# Replacements in a minibinder against PCu(A)C

The target is the copper chaperone PCu(A)C from a Gemmatimonadota bacterium.

Target sequence: MRRVLLALGLAAACTGSDPLLERVRSAEVTIGDLDVARAYALPPFTDAPMPLYLTVTNRGATADTLVAVRGGEGFPAPMMHGSGMGMLDALPVPAGGALRLEPGALHLMFDPPLPPVARGDSIAVTLTFRRAGSVTIWAPVIGYDEVDAVREE

Starting binder: MYDLEKELIKYGVDKDMAKKIAKALKKIIKKENASVDIFYSPGTKKPYAFLYNKKGNIQGALKIDKKLIDKIKDMKDDEITETMFKIMKQ

A model of the two together, with the target as the first chain:
Amino acid sequence: MRRVLLALGLAAACTGSDPLLERVRSAEVTIGDLDVARAYALPPFTDAPMPLYLTVTNRGATADTLVAVRGGEGFPAPMMHGSGMGMLDALPVPAGGALRLEPGALHLMFDPPLPPVARGDSIAVTLTFRRAGSVTIWAPVIGYDEVDAVREE
Amino acid sequence: MYDLEKELIKYGVDKDMAKKIAKALKKIIKKENASVDIFYSPGTKKPYAFLYNKKGNIQGALKIDKKLIDKIKDMKDDEITETMFKIMKQ
């Protein structure tokens, strides 16, 4: 009977961490050669857009492109936004590389009005890739003081 | 540096008010050792100032709308800066 030893070893290193943060670190969905992982959202400041981050890894030999994003029920379609670059219509996922939506670079932005959002909620986002198709990942909502615990180094 | 005044004007903020808001944002950037990006929301049709720390983590957001402008239009520069920073941390 094989239990996930990797998760146990990682859990031992992170046993002091919140289960919500572990959901962010361990959550992954796959479509074709693409893995979508480490999705999280932050509660919006008053009347402000809500940011959402994630990483797309392309294990394949062919590049793909993120061409559309949708929110779940009750949420608007988010926009792809780059710091200092404004809104973007499409984002490349290089062959053998990654698309990283992370603090200080790129993020999804859900425009107000939004339903109430609190830490511990889960936000659905559906990503459409030109080649791979569409996949949905659930992003836990975490606090602003928790980003450093889940962002990649 | 990113021209905050020009971005605010681009998104419909009055020229004189954009100058005052940009001046206040520059003081906040310096005081907090931070950066600011202007995000235009097609949904609300208003610009937002997002405050980021050195790691790129969001530290605050400020909707730049009539409510804000009415609140600050008669304030002195230091008062504008203080008021905007307080609001953006909410």

Every structure and every change in binding described here is predicted by computation, not measured.

## Y48N, G56N and G60N

If the binder carries Y48N, G56N and G60N, is stronger binding expected?

Prediction: No, it weakens greatly, and the mutant cannot be placed reliably. In the parent sequence, binder Y48 lies against target A48 and P49 and hydrogen-bonds to the backbone of target D47. Asparagine probably covers less of that surface. The other replacements add bulk at glycines near target G104 and F45.

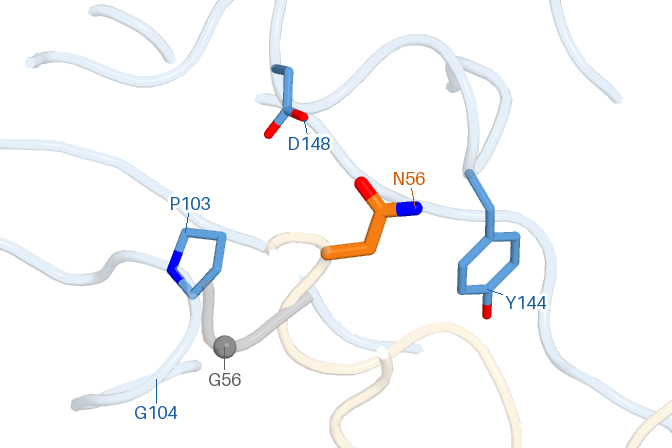
G56N, overlaid on the earlier pose near target G104 and Y144, with the old side chain gray, the new one orange and target residues blue. Throughout, dashed lines are the polar contacts of just the one model drawn; some don't hold up in repeat predictions, and the text doesn't count them.

## I38R, S41N and Y52L

Would swapping the parent sequence for this mutant improve predicted binding?

Prediction: No, it is a large setback, with no dependable pose. Binder I38 and Y52 only graze the target, but S41 hydrogen-bonds to target D111, a link that the longer asparagine may disturb.

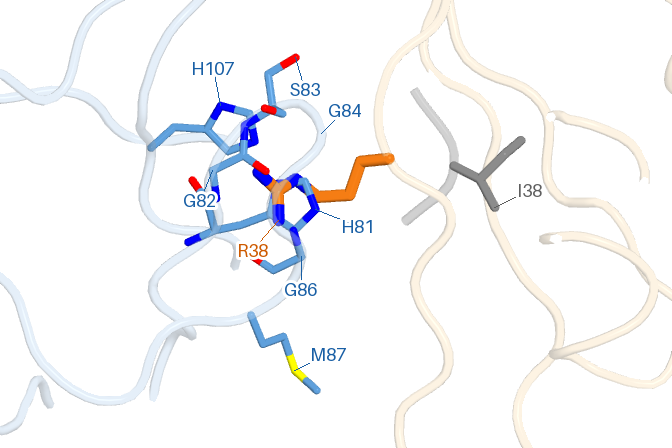
I38R, overlaid on the earlier pose near target H81, M87 and H107.

## D37L, F50Y and I58V

What would you expect these replacements to do to binding strength?

Prediction: Probably weaken it sharply, leaving the pose uncertain. Leucine cannot reproduce binder D37's hydrogen bond to the backbone of target G84. F50Y adds a hydroxyl near nonpolar target P49 and M109, while I58V shortens a side chain nestled against target F45, P51 and Y144.

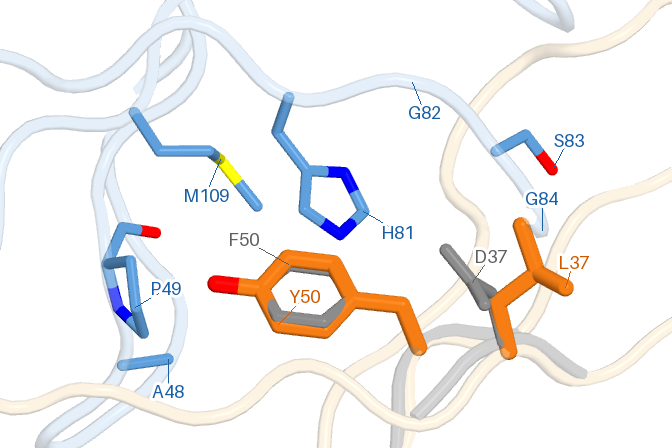
D37L and F50Y, overlaid on the earlier pose near target P49, G84 and M109.

## D37N, F39D and K55E

Does this combination improve or worsen modelled binding?

Prediction: It worsens it greatly, and no convincing pose emerges. F39D substitutes a charge for a ring resting on target P49, H81 and M109. K55E reverses the charge that pairs with target D148. Either could be costly, and the milder D37N cannot be judged separately.

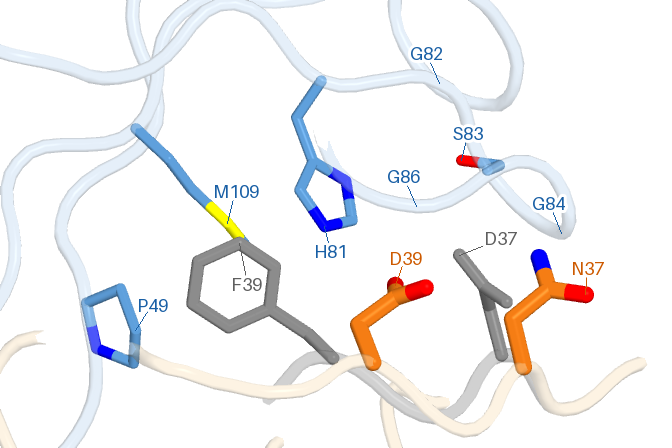
F39D and D37N near target P49, H81, G84 and M109.

## F39M, Y40F and P42W

Is this mutant expected to bind more tightly or more loosely than the parent sequence?

Prediction: Much more loosely. Binder M39 keeps the ring's partners, and F40 gives up only a marginal contact. In the neighboring loop, binder W42 still touches target M87 but loses proline's contact with M79. These modest changes do not fully explain the drop.

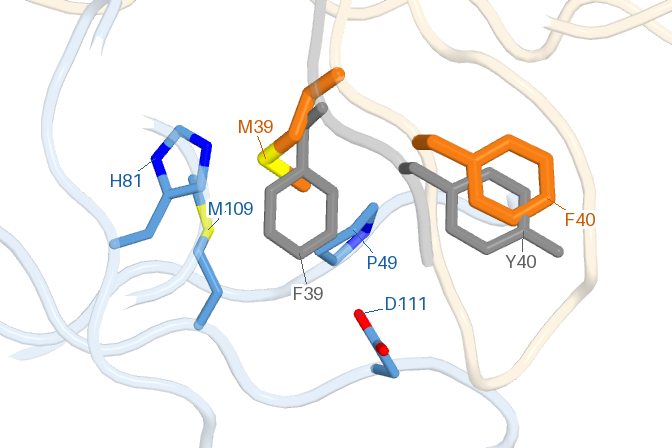
F39M and Y40F near target P49, H81, M109 and D111.

## D37E, F39Y and Q90K

With D37E, F39Y and Q90K, does the binder's predicted grip get stronger?

Prediction: Yes, and this mutant becomes the parent sequence. Binder Y39 preserves the ring's packing and adds a hydrogen bond to target D111. The longer E37 keeps its bond to target G84 and adds one to S83. Binder K90 retains part of the backbone bonding to target T46. The added hydrogen bonds plausibly help, though no replacement is isolated.

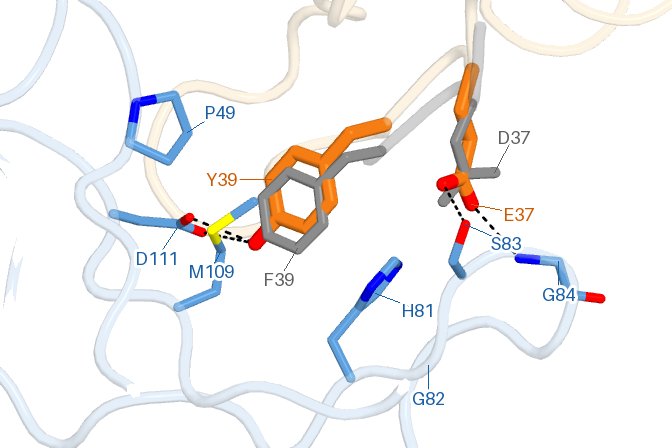
F39Y and D37E near target H81, S83, M109 and D111.

## Y39M, S41H and K55Y

Would adopting this mutant improve modelled binding?

Prediction: No, it is a severe setback, without a trustworthy pose. Binder Y39 and S41 both offer hydroxyls to target D111, and both are replaced. Uncharged tyrosine also cannot maintain binder K55's salt bridge with target D148.

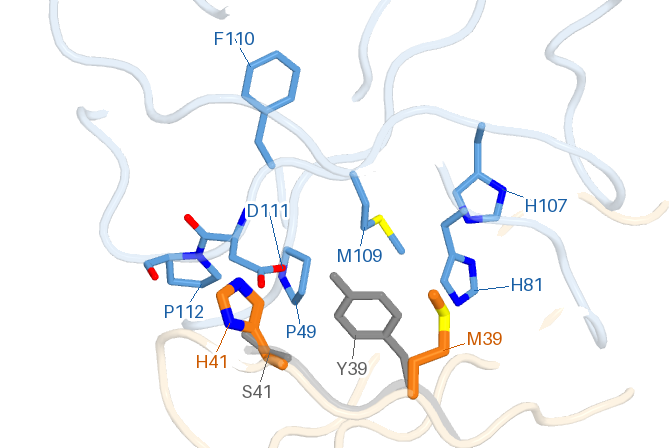
Y39M and S41H, overlaid on the earlier pose near target M109 and D111.

## E37D, F50M and K90R

What effect on binding would you expect here, if any?

Prediction: Probably a large weakening. Binder D37 now only skims target S83 and G84, and M50 only skims P49 and M109, while R90 keeps the backbone bond to target T46. Aspartate makes its contacts in the starting binder, so shortness alone is an incomplete explanation. Losing the ring at 50 may matter too.

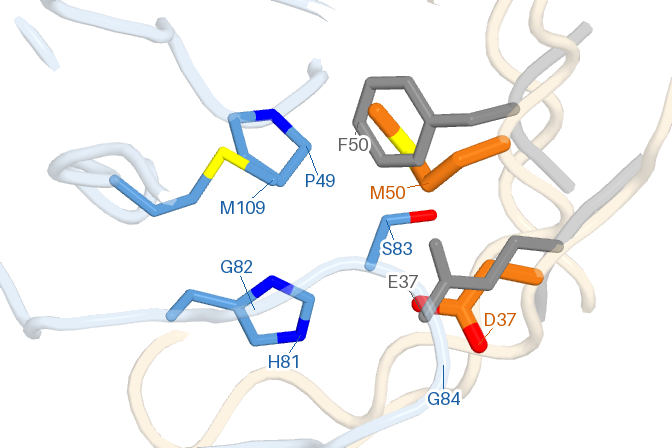
E37D and F50M near target P49, S83, G84 and M109.

## F50S, A61K and K90R

Do these replacements help or harm predicted binding?

Prediction: They harm it badly, and the binder's placement becomes unreliable. Serine is probably too small and polar to cover target P49 and M109. A61K puts a long, charged side chain where alanine sits against target F45. The parent's contact at binder position 90 uses the backbone, making K90R a less obvious cause.

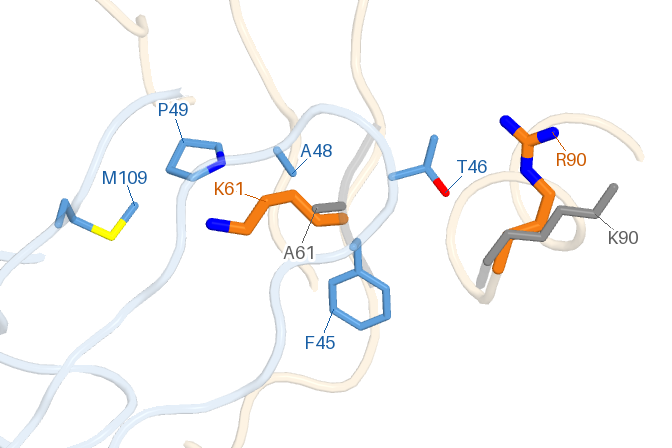
A61K and K90R near target F45 and T46.

## E37Q, G43P and Y48N

Does the modelled mutant hold the target more tightly or more loosely than its parent?

Prediction: Far more loosely, and in a different pose. Binder Q37 has no lasting contact, P43 meets target V67, and N48 hydrogen-bonds to target D89. Proline lacks a backbone NH, which may cost the bond that binder G43 makes to target D111.

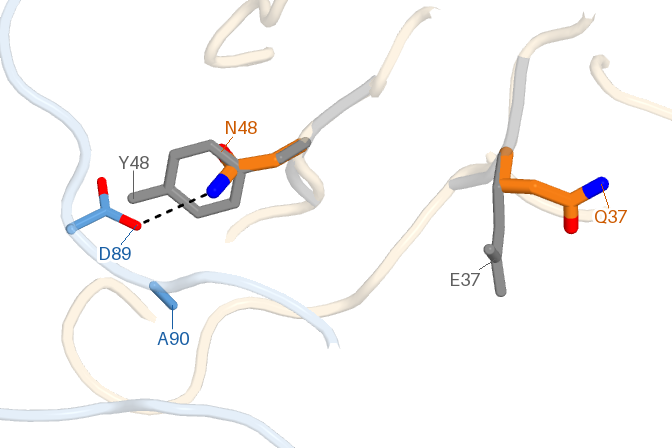
Y48N and E37Q near target D89 and A90, with the old binder overlaid on the new pose.

## E37D, I58V and M88I

If the binder carries these replacements, is binding expected to strengthen?

Prediction: No, it weakens greatly, with no clear pose. The chemistry is conservative, but shortening binder E37 and I58 may loosen contacts with target S83 and the F45, P51 and Y144 patch together. Binder M88 only brushes target F45 in the parent.

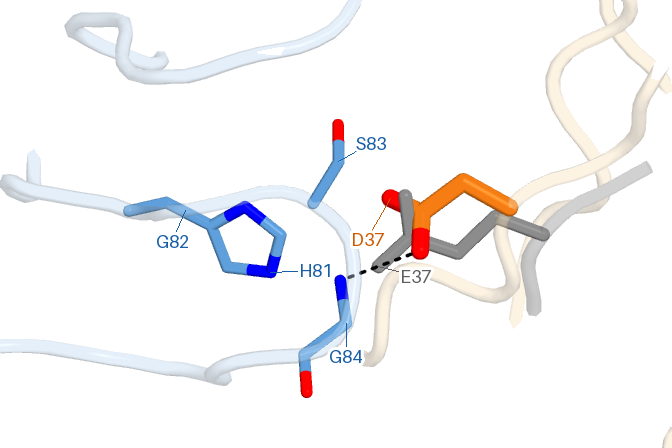
E37D near target H81, S83 and G84.

## F50I, M88F and K90H

Would this mutant be a predicted improvement on the parent sequence?

Prediction: No, a major setback. Binder I50 holds no stable contact, suggesting that greasiness alone cannot replace the ring. F88 stays marginal, and H90 keeps the bond to target T46. Elsewhere, binder I58 loses target F45, and E37 switches its hydrogen bond from target S83 to H81.

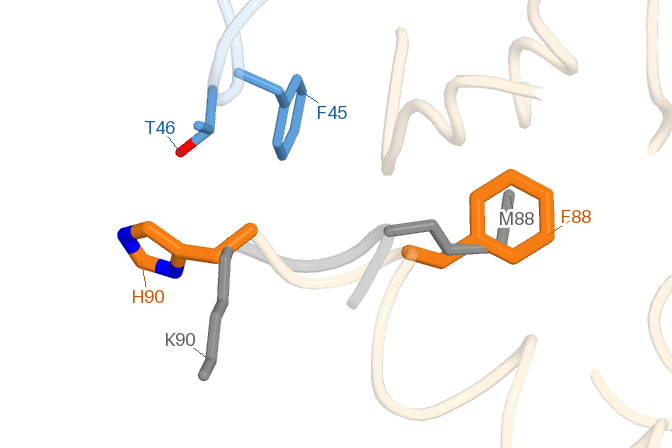
K90H and M88F near target F45 and T46.

## K55R, G56P and Q59L

How would you expect binding to respond to these replacements?

Prediction: It probably strengthens, and this mutant is the new parent sequence. Binder R55 keeps the salt bridge with target D148, while the backbone bond to target R151 passes from binder position 55 to P56. Position 56 loses its bond to target G104, which binder Y52 now rests against. Binder L59 still only grazes target F45, and E37 loses its bond to target G84. Contacts are mostly traded, so they do not clearly explain the gain; proline may stiffen the loop usefully.

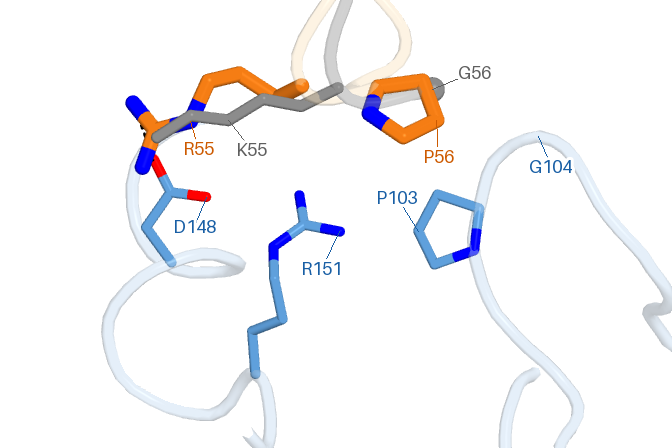
K55R and G56P near target G104, D148 and R151.

## P42A, F50Y and K63E

Is modelled binding improved or worsened by this set?

Prediction: Worsened. Binder A42 loses proline's packing on target M79 and M87, and E63 brings a negative charge near target D47. Binder Y50 keeps target M109 but trades packing on P49 for a backbone hydrogen bond. Binder E37 regains its bond to target G84, while Y48 loses its bond to target D47.

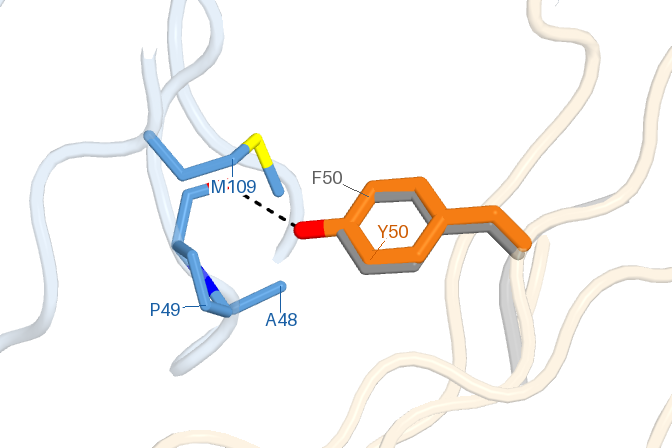
F50Y near target A48, P49 and M109.

## Y39F, P56G and A61V

Should this mutant bind more tightly or more loosely than the parent sequence?

Prediction: Much more loosely. Binder F39 still packs well but cannot hydrogen-bond to target D111. G56 loses the bond to target R151, which R55 picks up, and V61 still touches target F45. Binder K63 gains a salt bridge with target D47, but P42 and N57 lose packing. Both reversals undo replacements from earlier gains, hinting that the hydroxyl or the proline matters.

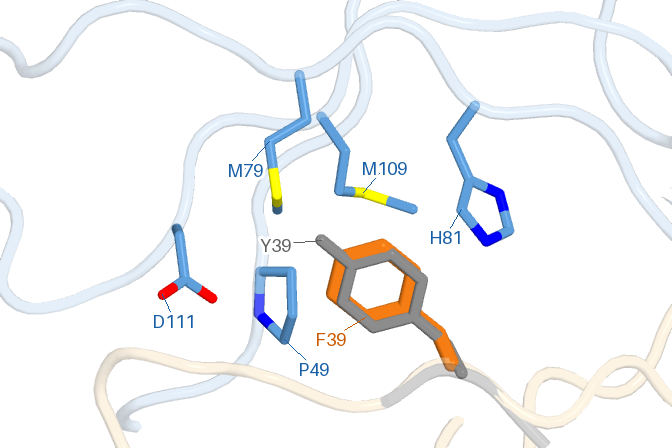
Y39F near target P49, H81, M109 and D111.

## Y48V, R55P and M88E

Would carrying these replacements strengthen predicted binding?

Prediction: No, it weakens drastically, and the pose is unresolved. Valine lacks binder Y48's broad ring and hydroxyl, and proline cannot pair with target D148 as R55 does. M88E also introduces charge near target F45.

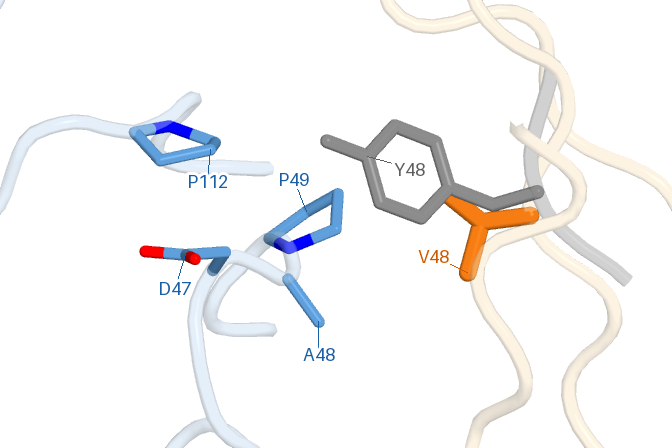
Y48V near target D47, A48 and P49.

## Y39A, F50L and I58T

Would trading the parent sequence for this mutant improve expected binding?

Prediction: No, it is a large setback, with no credible pose. Both binder rings covering target P49 and M109 disappear, and threonine puts a smaller, polar group against target F45, P51 and Y144. Much of the nonpolar contact is probably lost.

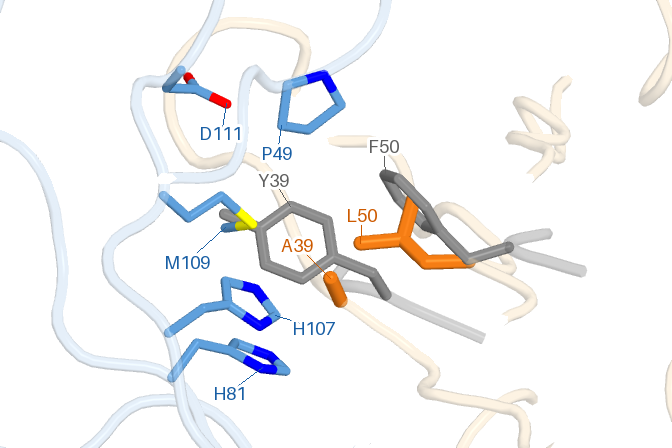
Y39A and F50L near target P49, H81 and M109.

## What this target wants

The best design carries D37E, F39Y, K55R, G56P, Q59L and Q90K. It has a confidently modelled interface and is predicted to bind far better than the starting binder.

Final binder: MYDLEKELIKYGVDKDMAKKIAKALKKIIKKENASVEIYYSPGTKKPYAFLYNKRPNILGALKIDKKLIDKIKDMKDDEITETMFKIMKK

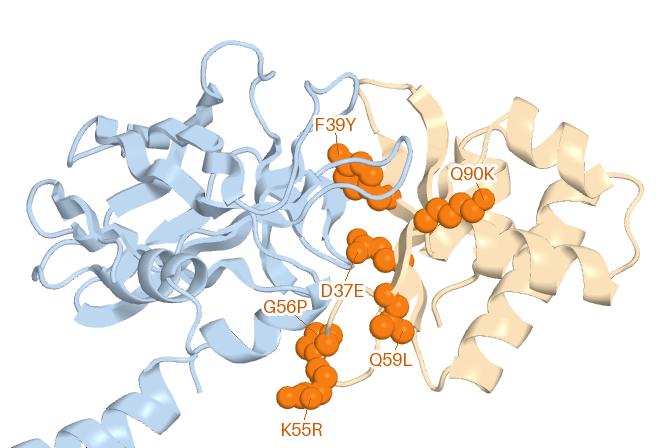
The final complex, with the target pale blue, the binder pale orange and the changed side chains as orange spheres.

Replacements come in groups here, so preferences at single positions are inferences. The predictions favor aromatic binder residues Y39, Y48 and F50 around target P49, with Y39 and F50 also covering M109. On either side, they favor binder P42 against target M79 and M87, and binder I58 and a small A61 against target F45.

Among polar contacts, they favor binder Y39, S41 and the G43 backbone bonding to target D111, and binder E37 reaching target S83. They also favor a positive charge at binder position 55 for target D148, followed by P56 and N57 bonding to target R151. Binder position 90 holds target T46 through its backbone.

The predictions argue against removing the rings, shrinking P42 or I58, losing the positive charge at 55, or placing charges against the target's nonpolar patches.